# Mutating a nanobody against a PucR helix-turn-helix domain

The nanobody covers a mostly helical surface on an Actinomycetes PucR C-terminal helix-turn-helix domain-containing protein. Alanine, proline and leucine form a nonpolar patch there, bordered by arginine and glutamate.

Target sequence: MSGIARSLARGPELLATLERYYAHDMHRRNTAAALNIHPRTLDYRLQRVRQLTDVDPGSARGVRILSAVVARASSGAWTT

Starting nanobody: EVQLVESGGGLVQAGGSLRLSCVASGITISSSVMAWYRQPPGNERDWVATIYYELIGDADSVKGRFTVSRDNAKNTLYLQMNSLEPEDTATYYCWDAFLRIWGQGTLVTVSS

A model of the two together, with the target as the first chain:
């Protein structure tokens, strides 16, 4: 977990991409639109995530691991 | 309009400290992926540090010396730089990964 988080921190655009990807249910066009990028750029960034973390963001394992890293569990929900 | 405005740069002796600020307007930084980059003279911009909620990462070259933080009430991102070395001389930029917006930069010069 922490190693994957450190790897993603080196590419903040990849971290932002993963957040939107999972927020939009892994929908290619909706994710690209939310990031204001072309869908091919999204494809490239997702490949970069796989290269950087050795985890495929589109796989079941990827969802479980990477969504936890980008999850909003730290979200301010615990502060009230 | 969205703006990021860095400040706090200047001339400092090796071994010294500086705190950089990045004041954001038009966006809320508490829920964004924010980063610091630096561009040494004659070189490309290099990643320095990232903050996203509790997720913090920093480059090996600055680990233990630089600390990224934010004050959500002031919508301000900080970079505390300690034990500065001449190799840290660069223009420092804050950056928002969702909007892909850069600040204007603030120059840090570290003299030996």
């Amino acid at each position: 977990m922490s190693g994957i988080a450190r790897s993603l921190a080196r590419g903040p655009e990849l971290l932002a991409t993963l957040e939107r990807y999972y927020a939009h249910d892994m929908h290619r066009r909706n994710t690209a639109a939310a990031l204001n990028i072309h869908p091919r750029t999204l494809d490239y960034r997702l490949q970069r995530v796989r290269q950087l973390t050795d985890v495929d963001p589109g796989s079941a394992r990827g969802v479980r691991i990477l969504s936890a890293v980008v999850a909003r569990a730290s979200s301010g929900a615990w502060t009230t | 309009e969205v703006q990021l405005v860095e400040s706090g740069g200047g001339l400092v002796q090796a071994g010294g400290s500086l705190r950089l600020s990045c004041v954001a307007s038009g966006i809320t930084i508490s829920s964004s992926v924010m980063a610091w980059y630096r561009q040494p003279p004659g070189n490309e911009r290099d990643w320095v540090a990232t903050i996203y909620y509790e997720l913090i990462g920093d480059a090996d070259s600055v680990k233990g010396r630089f600390t990224v933080s934010r004050d959500n009430a002031k919508n301000t991102l900080y970079l505390q730089m300690n034990s500065l070395e001449p190799e840290d001389t660069a223009t420092y930029y804050c950056w928002d990964a969702f909007l892909r917006i850069w600040g204007q930069g603030t120059l840090v010069t570290v003299s030996s």

Every structure here, and every gain, loss or lack of change, is a computational estimate rather than a measurement.

Numbering is sequential along each chain, not by antibody convention. Labels such as P12 refer to the target unless marked as the binder's, and "positions" always belong to the binder. Its three binding loops are CDR1, CDR2 and CDR3. Each mutant is built on and compared with the running best, initially the starting nanobody.

## T to S at position 50, L to G at 55, A to T at 97

The modelled interaction gets much weaker, with no reliable binding arrangement. In the running best, CDR2 threonine 50 hydrogen-bonds to the A9 backbone, leucine 55 covers A5 and L15, and CDR3 alanine 97 touches P12. Removing nonpolar surface while adding a hydroxyl near P12 may suit this patch poorly.

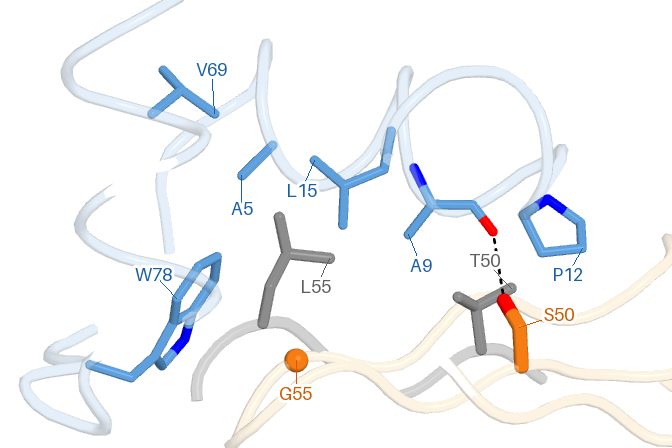
T to S at position 50 and L to G at 55 near target A9 and L15, with old side chains gray, new ones orange and target residues blue. Each close-up shows one of several predicted models, with close polar atoms joined by dashes; the text counts only contacts that most of the models share.

## T to N at position 50, Y to W at 52, Y to S at 53

These CDR2 mutations make the modelled interaction much weaker. Asparagine bonds to the A9 and G11 backbones, and tryptophan extends from L15 to E19 and V70. However, position 53 loses S74, and the binder's framework W47 loses its bond to A9. The new contacts may come at the expense of the original fit.

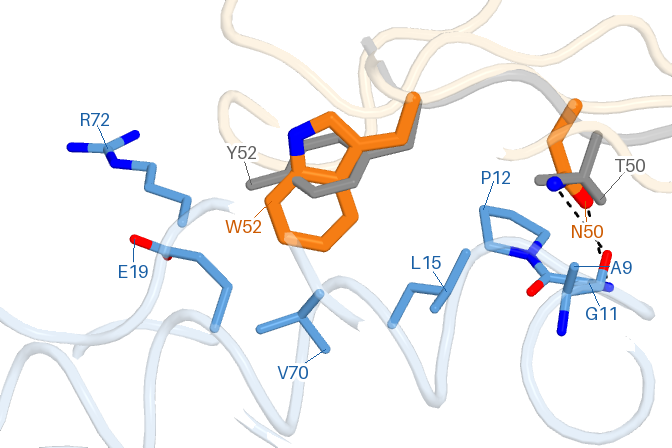
T to N at position 50 and Y to W at 52 near target A9, G11, L15 and V70.

## T to F at position 50, Y to R at 52, F to L at 98

Here the modelled interaction weakens sharply, and the binder's placement is uncertain. Phenylalanine cannot make threonine's side-chain hydrogen bond, and arginine puts charge where a ring met L15. In CDR3, leucine replaces the ring lying against A16, E19 and R20. Any of these could contribute.

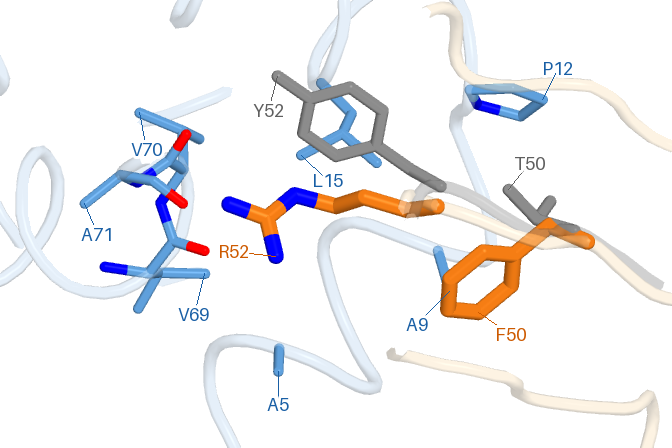
T to F at position 50 and Y to R at 52, laid onto the earlier pose near target A9 and L15.

## Y to W at position 52, L to Y at 55, G to S at 57

A much weaker modelled interaction follows, and the binder shifts. Tryptophan adds A5, V69, R72 and A73 to its L15 contact, tyrosine bonds to R72, and serine bonds to the R6 backbone. Meanwhile the binder's V33, in CDR1, leaves P12 and A16, and its W47 loses the A9 bond. A bulkier CDR2 may pull it off the central patch.

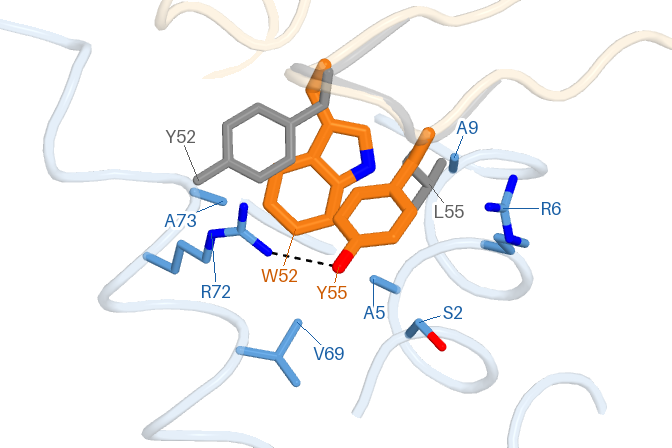
Y to W at position 52 and L to Y at 55 near target A5 and R72, with the old binder laid onto the new pose.

## Y to G at position 53, L to F at 55, R to L at 100

The modelled interaction stays about level, so the running best stands. The binder shifts: position 53 gives up S74, and phenylalanine lies against S2, A5 and R6. CDR3 position 100 trades backbone bonds with L35 and N36 for packing against R20 and L35, and no longer puts positive charge near R45. Gains and losses may cancel.

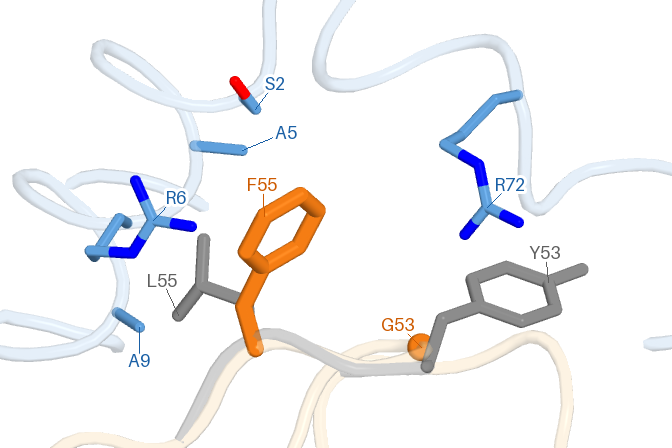
Y to G at position 53 and L to F at 55 near target A5, R6 and R72, with the old binder laid onto the new pose.

## Y to F at position 52, Y to G at 53, E to S at 54

The modelled interaction gets stronger, and this mutant becomes the running best. Where tyrosine 52 touched only L15, phenylalanine also reaches E19, A73 and S74. Glycine 53 only grazes A73. Position 54, previously without a steady partner, now forms a backbone-to-backbone hydrogen bond with A73 and touches G76. Smaller side chains may let CDR2 settle closer, though no single mutation can take the credit.

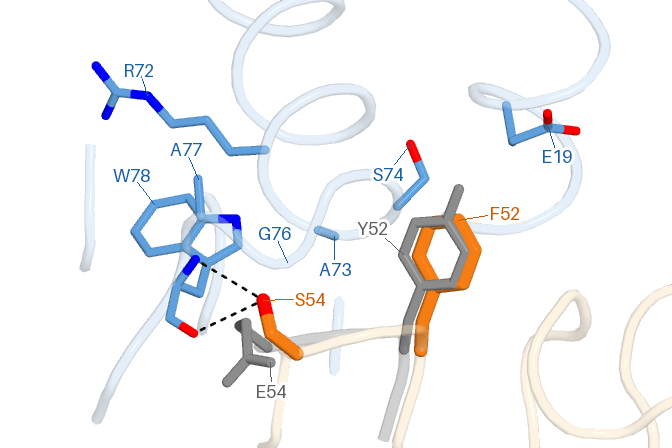
Y to F at position 52 and E to S at 54 near target E19, A73, S74 and G76.

## I to V at position 29, F to Y at 98, R to S at 100

Little changes in the modelled interaction, and these mutations are dropped. CDR1 position 29 has no steady contact either way. Tyrosine 98 keeps the ring's packing and adds a hydrogen bond to E19, while serine 100 gives up the L35 and N36 bonds. One effect may offset the other.

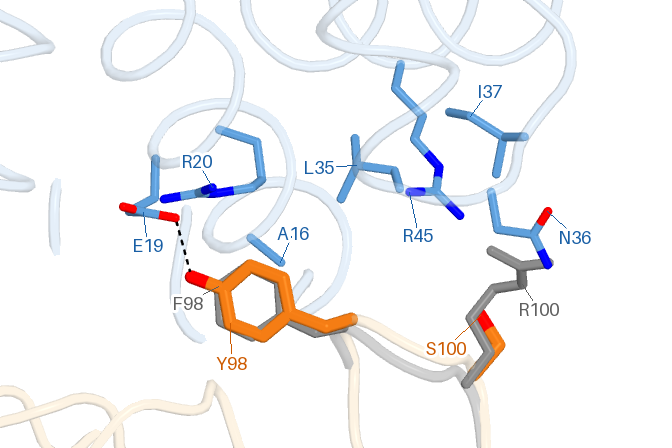
F to Y at position 98 and R to S at 100 near target E19, L35, N36 and R45.

## V to T at position 33, G to V at 53, A to N at 97

This mutant's modelled interaction is far weaker, with no dependable pose. Valine 33 covers P12, L15 and A16 in the running best, and alanine 97 also meets P12. Polar replacements are probably costly to bury there, and valine 53 may restrict the loop beside A73.

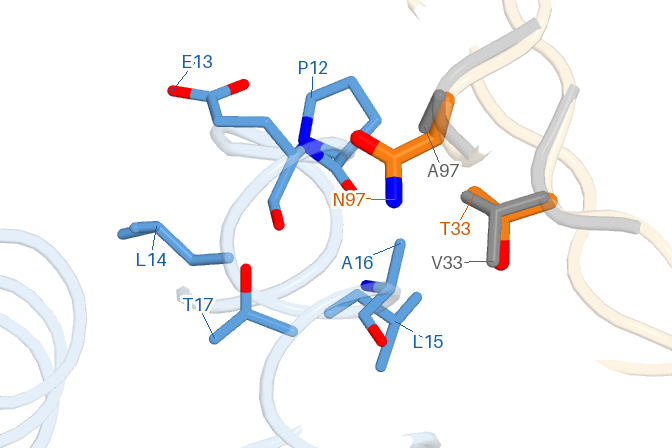
V to T at position 33 and A to N at 97, laid onto the earlier pose near target P12, L15 and A16.

## S to D at position 54, L to I at 55, G to P at 57

The modelled interaction becomes much weaker as the binder shifts. Aspartate loses the A73 backbone bond, position 55 moves from A73 to A5 and R6, and proline meets A9 and R10. The binder's V33 again leaves P12 and A16. Rigid proline and branched isoleucine may reshape CDR2 unfavorably.

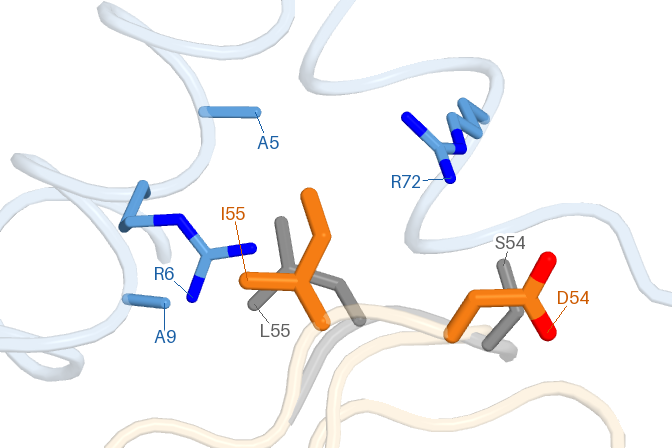
S to D at position 54 and L to I at 55 near target A5, R6 and R72, with the old binder laid onto the new pose.

## F to L at position 52, L to Y at 55, F to D at 98

The result is a far weaker modelled interaction and no trustworthy placement. Two well-packed rings disappear, and a larger side chain replaces the leucine beside A73. Aspartate 98 would also bring negative charge near E19, a plausible source of repulsion.

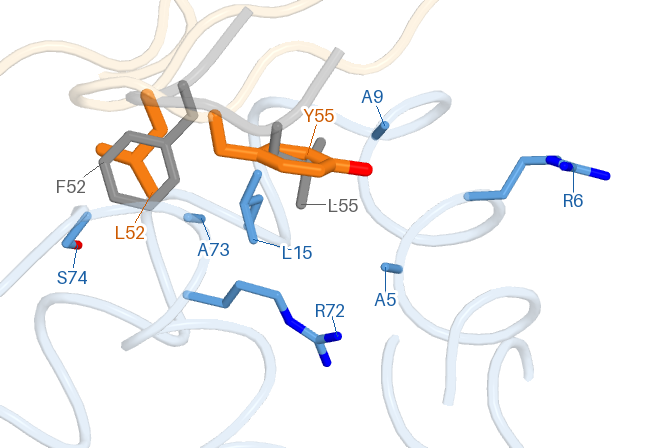
F to L at position 52 and L to Y at 55 near target L15, A73 and S74.

## F to V at position 52, L to I at 55, R to Y at 100

With these mutations the modelled interaction weakens greatly. Valine loses L15, E19 and S74, isoleucine moves to R6 and W78 through T80, and tyrosine bonds to A16 and R20 instead of L35 and N36. The binder shifts, losing its V33 packing on P12 and A16 and its W47 bond to A9. Peripheral contacts apparently cannot replace central ones.

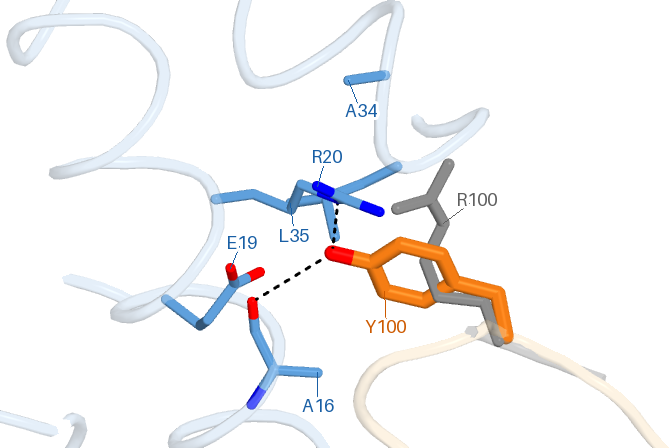
R to Y at position 100 near target A16, R20 and L35, with the old binder laid onto the new pose.

## V to I at position 33, T to R at 50, G to A at 53

The modelled interaction is much weaker, and no convincing arrangement emerges. All three side chains grow where the binder already approaches P12, A9 or A73. Crowding is plausible, especially with a long arginine replacing the compact threonine bonded to A9.

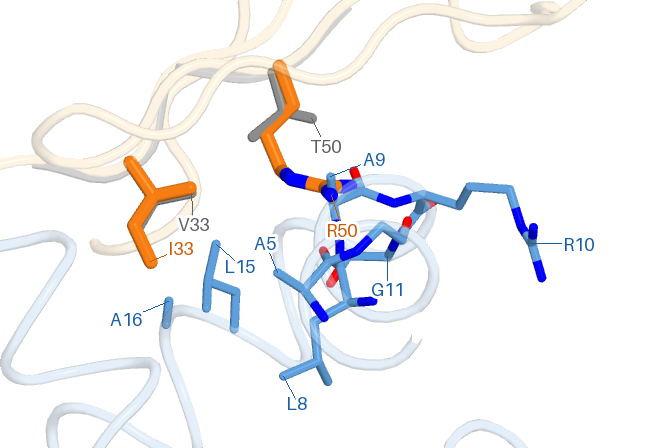
V to I at position 33 and T to R at 50, laid onto the earlier pose near target A9, L15 and A16.

## F to Y at position 52, G to V at 53, S to E at 54

This combination leaves the modelled interaction far weaker. Tyrosine keeps L15 and A73 but loses E19 and S74. Valine gains packing on A73 and S74, while glutamate loses the A73 backbone bond and G76. Restoring the starting residues at 52 and 54, with added bulk between them, seems to undo the close approach.

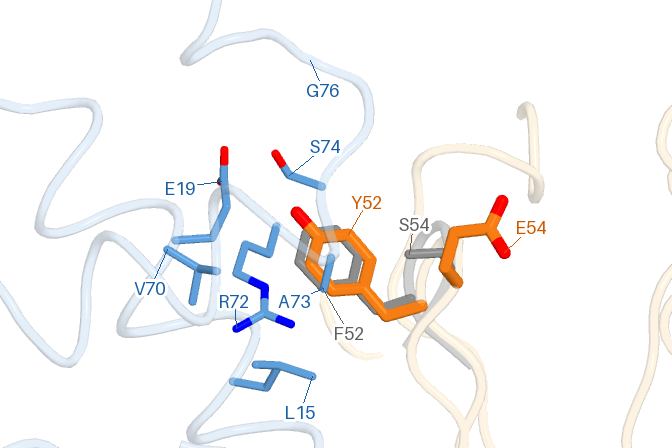
F to Y at position 52 and S to E at 54 near target L15, E19, A73 and G76.

## S to R at position 30, F to Y at 98, L to T at 99

The modelled interaction grows stronger, making this the running best. In CDR1, serine 30 had no steady contact, but arginine's long chain lies against A77 and W78. The binder's framework R70 and N72 also gain bonds to the A77 backbone. Tyrosine 98 bonds to E19 and reaches L35, while position 99 still has no steady partner. Both contact regions may help, but their shares cannot be separated.

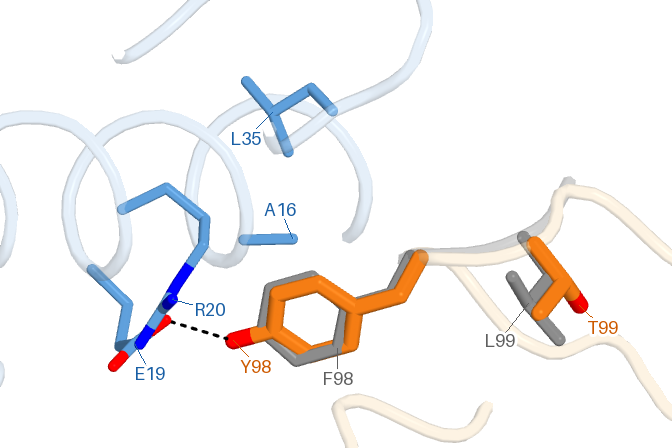
F to Y at position 98 and L to T at 99 near target A16, E19, R20 and L35.

## G to F at position 53, L to P at 55, Y to E at 98

A large weakening of the modelled interaction accompanies a shift in pose. Phenylalanine reaches S74, but proline loses leucine's contacts with A5, A9, L15 and A73, which the binder's I56 partly takes over. Glutamate 98 has no steady contact, perhaps being repelled by E19. Arginine 30 also leaves A77 and W78.

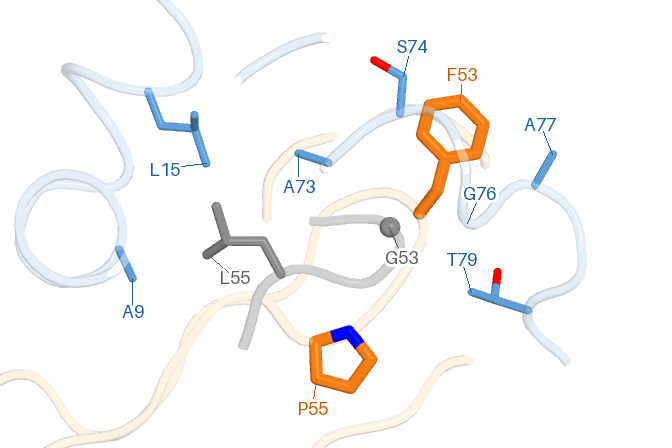
G to F at position 53 and L to P at 55 near target A9, L15, A73 and S74.

## R to E at position 30, F to K at 52, A to P at 97

The modelled interaction gets far weaker, and the binder moves. Glutamate loses A77 and W78. Lysine bonds to the V70 backbone but gives up L15, E19 and S74, and position 54 loses its A73 bond. Proline fits more closely against P12, E13 and A16 than alanine does, apparently without compensating.

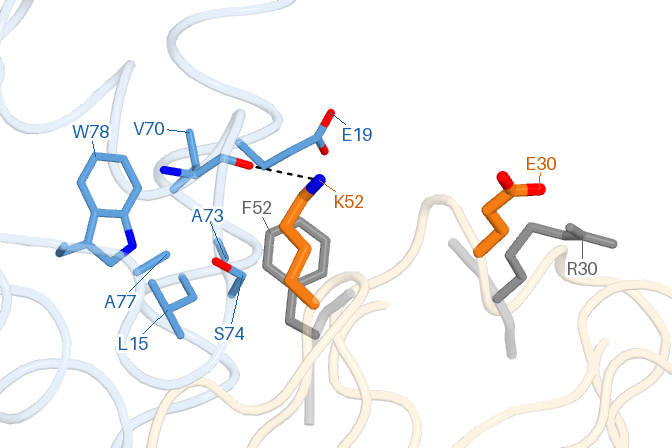
R to E at position 30 and F to K at 52 near target L15, V70, A77 and W78.

## The best design and what this target favors

The best design carries S to R at position 30, Y to F at 52, Y to G at 53, E to S at 54, F to Y at 98 and L to T at 99. Its modelled interaction is much stronger than the starting nanobody's, and its interface is confidently predicted.

Final nanobody: EVQLVESGGGLVQAGGSLRLSCVASGITIRSSVMAWYRQPPGNERDWVATIFGSLIGDADSVKGRFTVSRDNAKNTLYLQMNSLEPEDTATYYCWDAYTRIWGQGTLVTVSS

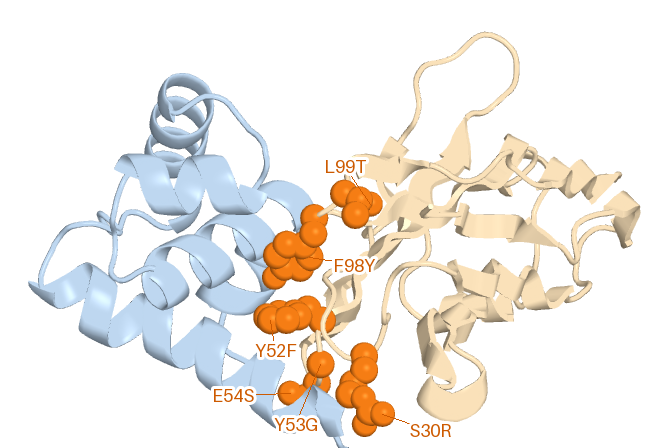
The final complex, with the target pale blue, the binder pale orange and side chains that differ from the start as orange spheres.

The predictions favor nonpolar cover over P12, L15 and A16, centered on valine 33 and supported by alanine 35 and tryptophans 47 and 95. Tryptophan 47 and compact threonine 50 hold the A9 backbone. CDR2 does best with phenylalanine 52 and leucine 55 against L15 and A73, and with small glycine 53 and serine 54 allowing a backbone bond to A73. At the edges, the favored design has arginine 30 against A77 and W78 and tyrosine 98 bonded to E19. Position 100 appears more tolerant, since mutants with leucine or serine there hold level.

Because the mutations come in groups, the warnings are inferences too. The predictions disfavor polar residues facing P12, bulk at 50 or 53, loss of the ring at 52, acids at 54 or 98, and proline in CDR2. They also warn against gaining outer contacts by pulling the binder away from A9, P12 and A16.